Side-chain swaps in a minibinder against an AcrR family regulator

The site on this target, an AcrR family DNA-binding transcriptional regulator from Microbacteriaceae, posed a mixed chemical problem. Its largely helical surface placed nonpolar side chains beside acidic and basic ones, so a binder had to cover the former while accommodating charges of both signs. All structures and binding outcomes described here came from computation, not from experiment.

Target sequence: MPGRTTRTEIIAAAEHLFVEYGAASTLEEIAAEARISKGGLLYHFPSKEALRSTVCQEVVDRLWRAVHSLVAAEDDGRPGALLRAYVRALTGDSAGAARVFQPSALPQLFHETPGTTDVLHEDAERWRAAFAADGIERADCLVIRHSAEGAATAAGEGYIDGEELLIIRNRLLSMIDSTQLR

Starting binder sequence: SDEEKAEAFLKEMEKAKRELFKKYAKIGKNGYELDGLQELLREVNEMLQKVVDFVKKYPQFADKILDAALVHMALALILEYQIEKKKEELKQ

Predicted starting complex, target first:
Amino acid sequence: MPGRTTRTEIIAAAEHLFVEYGAASTLEEIAAEARISKGGLLYHFPSKEALRSTVCQEVVDRLWRAVHSLVAAEDDGRPGALLRAYVRALTGDSAGAARVFQPSALPQLFHETPGTTDVLHEDAERWRAAFAADGIERADCLVIRHSAEGAATAAGEGYIDGEELLIIRNRLLSMIDSTQLR
Amino acid sequence: SDEEKAEAFLKEMEKAKRELFKKYAKIGKNGYELDGLQELLREVNEMLQKVVDFVKKYPQFADKILDAALVHMALALILEYQIEKKKEELKQ
């Protein structure tokens, strides 16, 4: 049986086509991009909804993994360790994290496609719990977290350049440090 | 309908985003003049206030509206930095 490599290739092809063409991508097009038959694709993913759900799960898990891999050893166990990693991931240290905020197709995958509601709900809950445990006052965390997301979005849309992205990064990291001196 | 009002506001926000960043690019080409930076920050904060007011009136659309506001928040941070930098240059 074509194994995890074939399944992984289907997921990658689907994500690529969803980014380029959005919700209009068909199972035939995805199978062609993955270089398999439609029947082979359906063996792994019995519906477009199942494929969308799996792609959505991979995208949210990629962000989760990218951020957690960036928790610095000197920050681990200290207040704000996750928030610092989140800011760094979204402001240039993780291409995978920044991809989530590119403007072309992934917001359409999250908000307008069947089969993603439970994935997005569970992802939101785990981020809420993780940030609640991070030890930064809730209002400060919300401002800093969402400002990092705004920076990634603006960079992905081409409104700010890499230097401006680093300006925002440094500002946000300074804000985190300031919450700890109060 | 409330959905139509939210869609109209999202269009207003998208148009404002494009216009505000165009003004920012022009200010940069003109050497980041302090008066221009301060006026643009006032415009960005005015849009953000409209976001707050809309979310208070229509809390069922808060997630969608606040997501659209993230880029405006990023511009405000850049403008605050540029204003601080320009003020330091002028203290000679």

The binder had 92 residues, and every residue cited with a higher number belongs to the target. In binder helix 1, K17 formed a salt bridge with E157 and lay against Y159, F21 covered Y159 and I160, and Y24 hydrogen-bonded to E164. In helix 3, L70 met H146, E149 and G150, while V71 met T153 and A154. Farther along, I78 touched I160 and I168, Y81 rested on I167, and E80 and E84 both paired with R171. Each variant was made from, and compared with, the best design so far.

Variant 1. With Y81->I in helix 3, the modelled interface deteriorated sharply. The tyrosine had rested on target I167, and a shorter, beta-branched side chain may have replaced it poorly. No reliable bound arrangement emerged, however, so the cause remained uncertain.

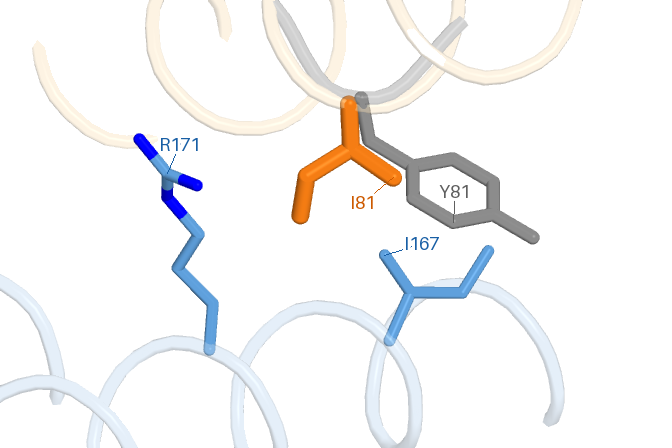
Y81->I overlaid on the earlier design's pose near target I167 and R171, with the old side chain gray, the new one orange and target residues blue. In every panel, a dashed line is a polar contact in that particular model; a bond that most other predictions lack is treated as absent in the text.

Variant 2. The helix 3 swap I78->L greatly improved the modelled interface and was carried forward. Isoleucine had touched target I160 and I168, whereas leucine reached E164, I167 and I168. Binder L70 also lost its contact with G150. Because the two isomers are equal in size, the gain probably came from shape, with leucine branching one carbon farther from the backbone.

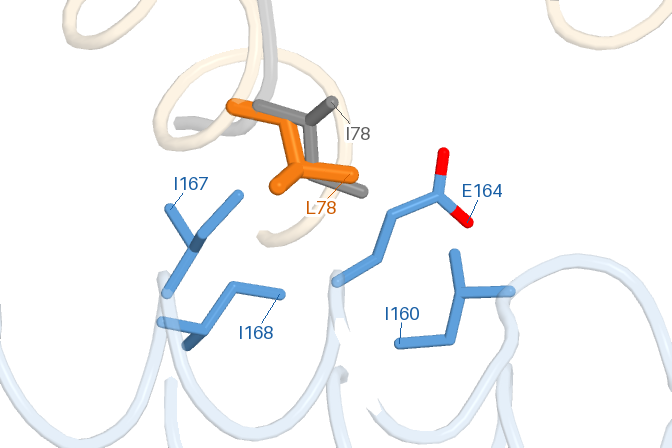
I78->L with target I160, E164, I167 and I168.

Variant 3. K17->R, in helix 1, was computed to be strongly unfavorable. Like lysine, arginine paired with target E157 and lay against Y159, and the only loss was between binder A74 and target G150. These contacts did not readily explain so large a penalty.

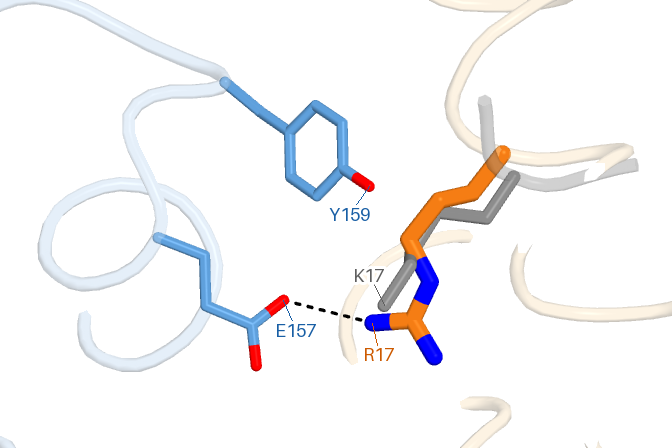
K17->R beside target E157 and Y159.

Variant 4. The modelled interface deteriorated severely after E84->Y in helix 3. Glutamate had formed a salt bridge with target R171, which a neutral ring could not reproduce. Either lost charge or added bulk may have been responsible, but the variant could not be placed on the target with confidence.

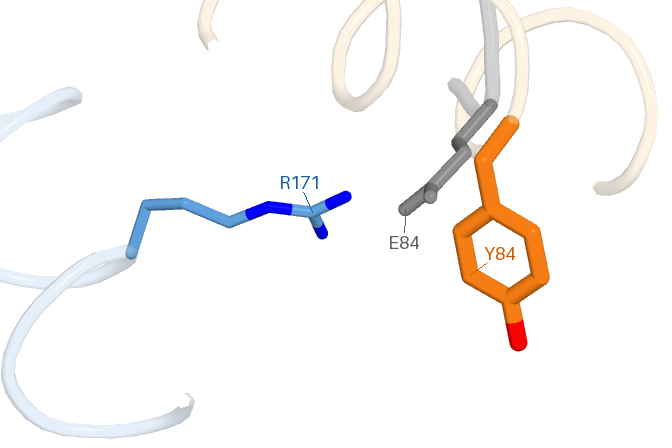
E84->Y overlaid on the earlier design's pose near target R171.

Variant 5. Y81->E was computed to be unfavorable. Glutamate preserved the contact with target I167 and added a salt bridge to R171, while binder Y24 gained a hydrogen bond and packing with E164. Since binder E80 and E84 already supplied negative charge near R171, another carboxylate perhaps offered too little to offset the lost nonpolar surface.

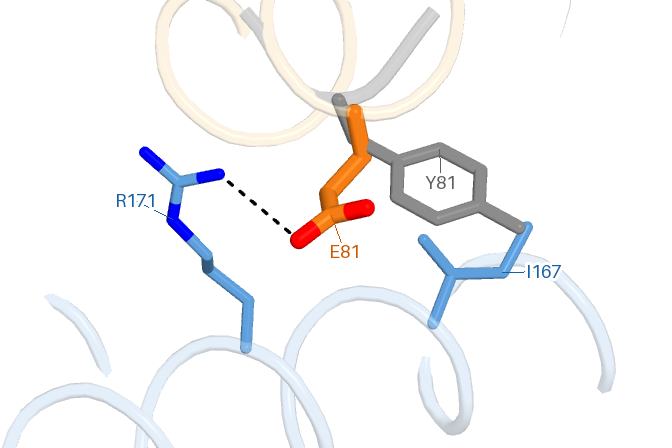
Y81->E with target I167 and R171.

Variant 6. On swapping F21->A in helix 1, the modelled interface deteriorated greatly. Alanine still touched target Y159 but no longer reached I160. New contacts from binder L70 and V71 did not compensate, suggesting that the ring's coverage of this target loop mattered in this design.

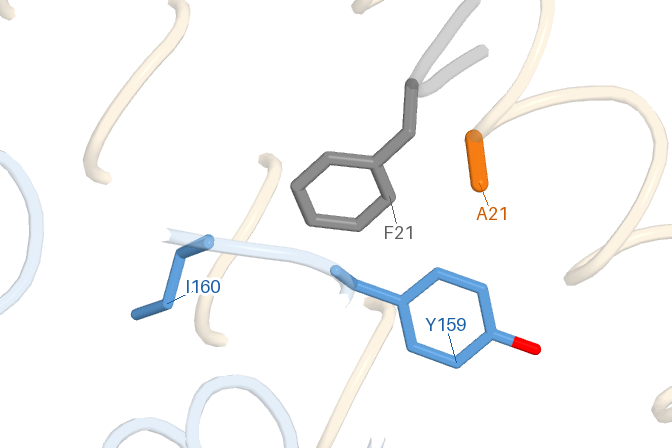
F21->A beside target Y159 and I160.

Variant 7. Y81->L was computed to be highly unfavorable. Leucine touched target I168 and R171 in addition to I167, but binder L78 lost its own contact with I167. The new side chain may have disturbed its neighbor's fit one helical turn away.

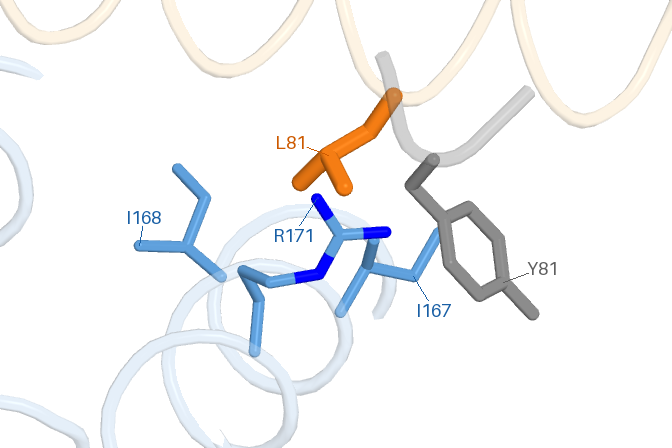
Y81->L with target I167, I168 and R171.

Variant 8. A large deterioration of the modelled interface followed K17->L. Leucine had no charge with which to pair with target E157, and no dependable pose was found. Together with the arginine result, this suggested that both the charge and the slender shape of lysine suited the position.

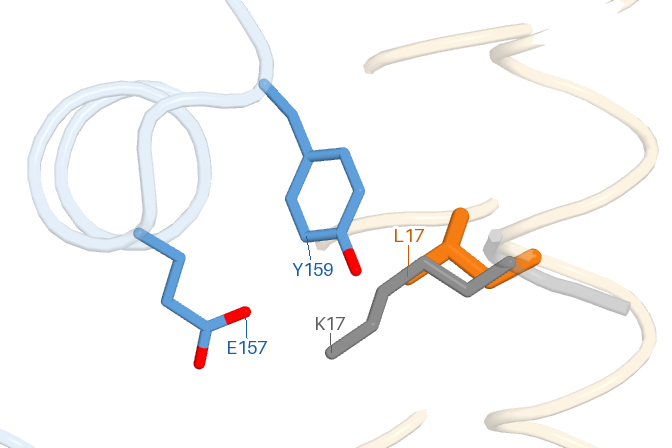
K17->L overlaid on the earlier design's pose near target E157 and Y159.

Variant 9. With F21->M, the modelled interface deteriorated steeply. Methionine, like alanine, kept target Y159 and lost I160, although binder Y24 regained its hydrogen bond to E164. A flexible nonpolar chain apparently could not stand in for the broad ring spanning both loop residues.

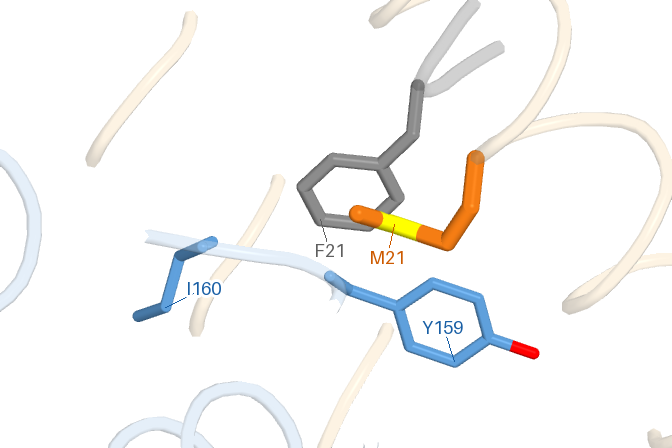
F21->M with target Y159 and I160.

Variant 10. G28->K, in helix 1, was computed to be favorable and joined L78 in the best design so far. Glycine had made no lasting target contact, whereas lysine formed a salt bridge with E164, to which binder Y24 also hydrogen-bonded again. The new charge pair was the likely benefit, and replacing glycine may also have steadied the helix.

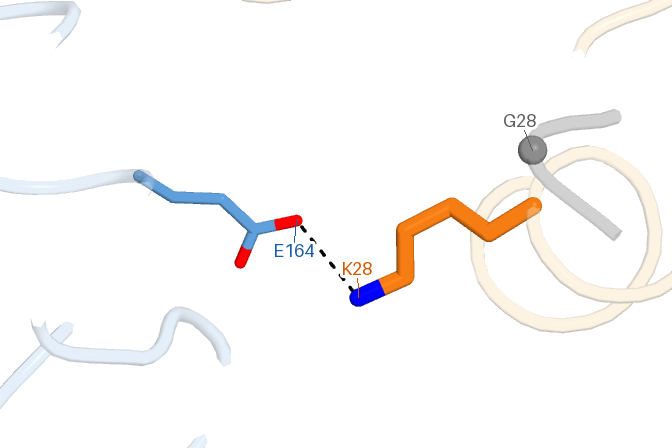
G28->K beside target E164.

Variant 11. G36->D, in helix 2, left the modelled interface essentially unchanged and was not kept. Neither residue made a persistent contact with the target, so the added carboxylate presumably had little to attract or repel.

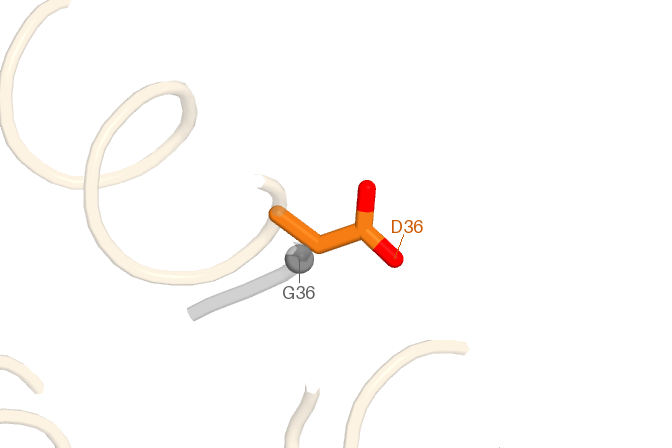
G36->D, with no target residue near enough to be drawn.

Variant 12. The modelled interface improved with L70->G in helix 3, and the swap was retained. Leucine had pressed against target H146, while glycine only grazed H146, S147 and G150. Binder L66 now met H146, Y24 settled against E164, and D67 came near the like-charged E149. Meanwhile, F21 lost I160, V71 lost A154, and E84 lost its salt bridge to R171. Removing bulk may have let the helix seat differently, but these mixed changes gave no clear explanation.

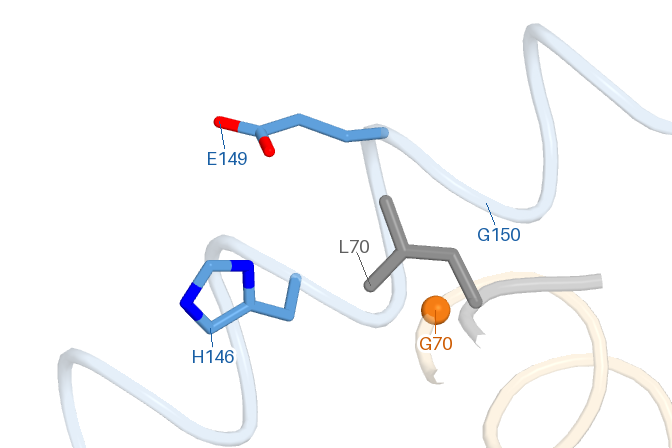
L70->G with target H146, E149 and G150.

Variant 13. F21->A, now made in the design carrying K28 and G70, was computed to be about neutral. Alanine kept the contact with target Y159, binder A74 gained G150, and K17 lost its salt bridge to E157. Unlike in variant 6, the ring had already left I160, which may explain why removing it cost so little. F21 stayed.

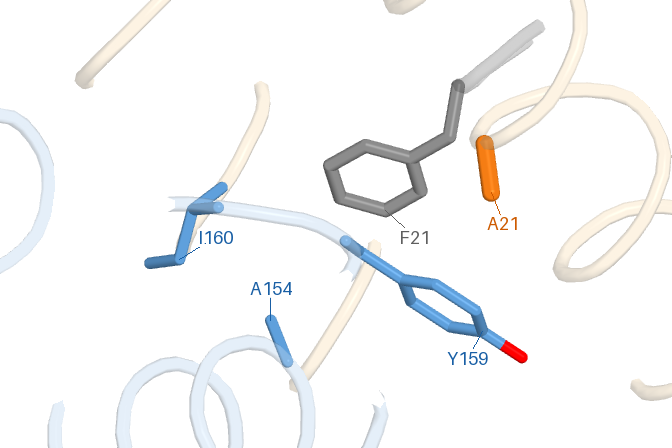
F21->A with target A154, Y159 and I160.

Variant 14. The modelled interface held roughly level after M73->H in helix 3. Methionine had lain against target H146 and S147, whereas histidine hydrogen-bonded to S147 and touched M175. Binder F21 and D67 gained contacts as L66 and V71 lost some. The exchanges seemed to cancel, and M73 was kept.

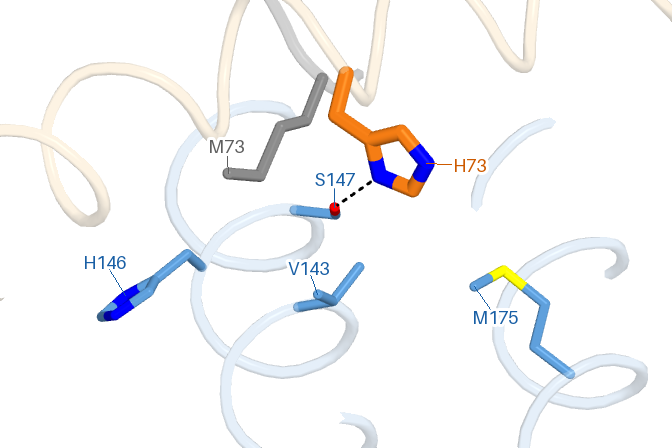
M73->H with target V143, H146, S147 and M175.

Variant 15. L66->N, in helix 3, made no appreciable difference to the modelled interface and was not adopted. Asparagine rested on target H146 as leucine had, suggesting that this contact did not require a hydrophobic residue.

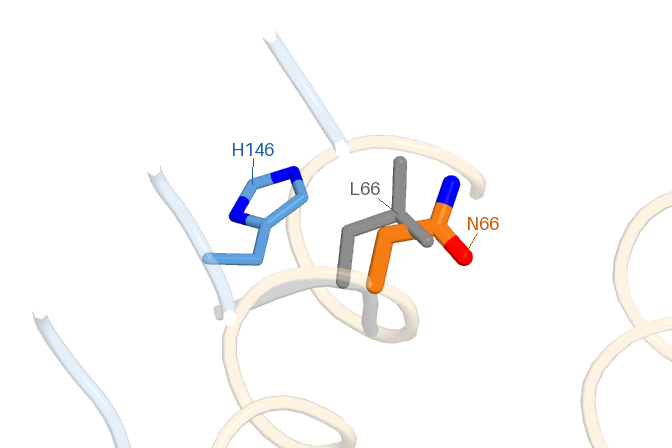
L66->N beside target H146.

Variant 16. The helix 3 swap D67->S was computed to be roughly neutral. Serine removed the negative charge near target E149 and only brushed that residue and H146. Binder F21 gained A154, but L66 lost H146 and V71 lost G150 and T153. Lost packing may have offset any relief of repulsion, and D67 remained.

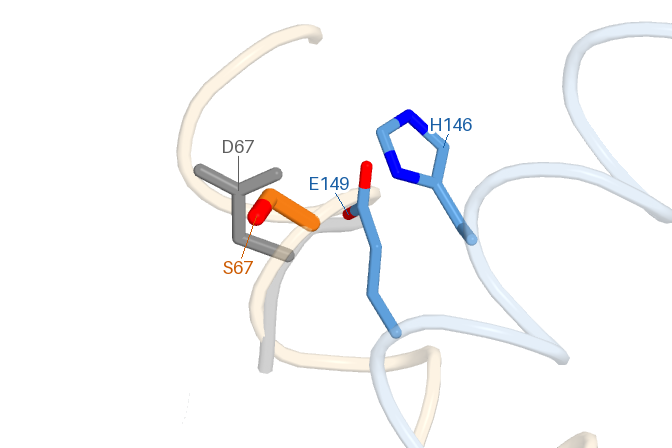
D67->S with target H146 and E149.

Variant 17. With Y81->V, the modelled interface stayed about the same, so tyrosine was kept. Valine preserved the contact with target I167 and added R171, and binder E84 recovered its salt bridge to R171. The ring thus appeared dispensable here. Because the earlier swaps at this position preceded K28 and G70, the tolerance could have reflected either valine itself or the changed background.

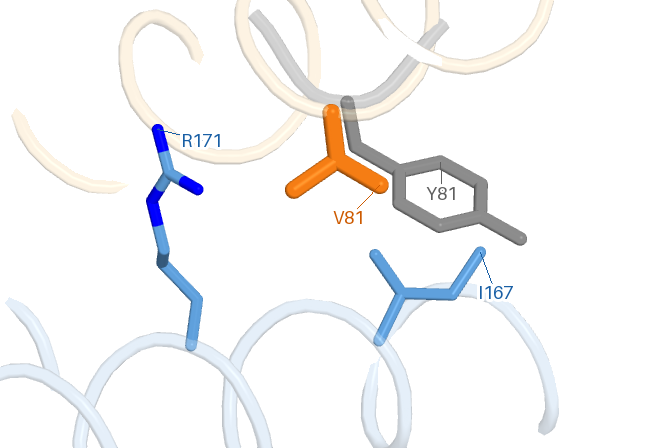
Y81->V beside target I167 and R171.

Variant 18. A74->V, in helix 3, was computed to be neither favorable nor unfavorable and was set aside. Alanine had touched target A151, and valine also reached S147, G150 and I168. Binder D63 gained a salt bridge to R128, L77 traded L172 for I168, and M73 lost S147. The extra bulk apparently fitted without bringing a net benefit.

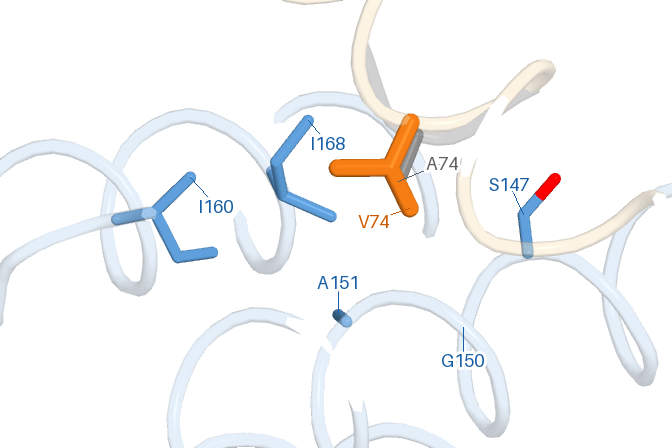
A74->V with target S147, G150, A151, I160 and I168.

The best design overall was variant 12, carrying G28->K + L70->G + I78->L. Its modelled interface was greatly improved over the start and was predicted with confidence.

Final binder sequence: SDEEKAEAFLKEMEKAKRELFKKYAKIKKNGYELDGLQELLREVNEMLQKVVDFVKKYPQFADKILDAAGVHMALALLLEYQIEKKKEELKQ

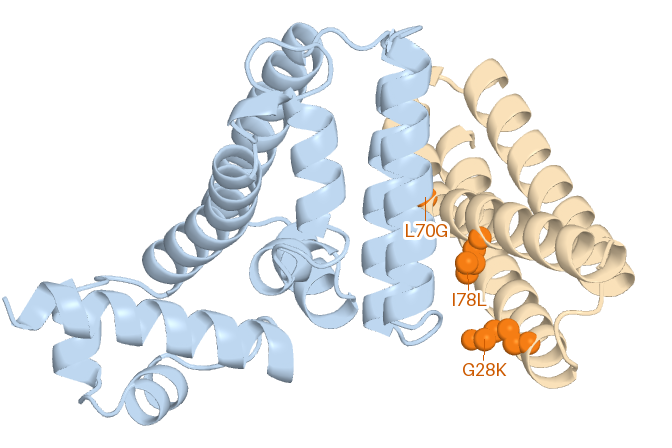
The whole final complex, with the target pale blue, the binder pale orange and side chains differing from the start as orange spheres.

Taken together, the predictions favored a binder that laid a largely nonpolar helix along the target, with complementary charges around it. In helix 3, they preferred leucine to isoleucine at position 78, against target E164, I167 and I168, and glycine to leucine at position 70, opposite H146 and G150. Binder V71, M73, A74, L77 and Y81 supplied further packing, and E80 paired with target R171, although V71, L77 and E80 were never varied. In helix 1, the predictions favored lysine at position 17 for target E157 and Y159, and lysine at position 28 to join Y24 at E164.

The swaps computed to be worth avoiding were arginine or leucine at binder position 17 and tyrosine in place of E84, all tested before G70 was introduced. Phenylalanine at 21 and tyrosine at 81 were the safest choices, since replacing them was costly in the earlier designs, although the final background tolerated alanine and valine, respectively. Additional contacts alone did not ensure a better modelled interface, and the value of a side chain depended on the design around it.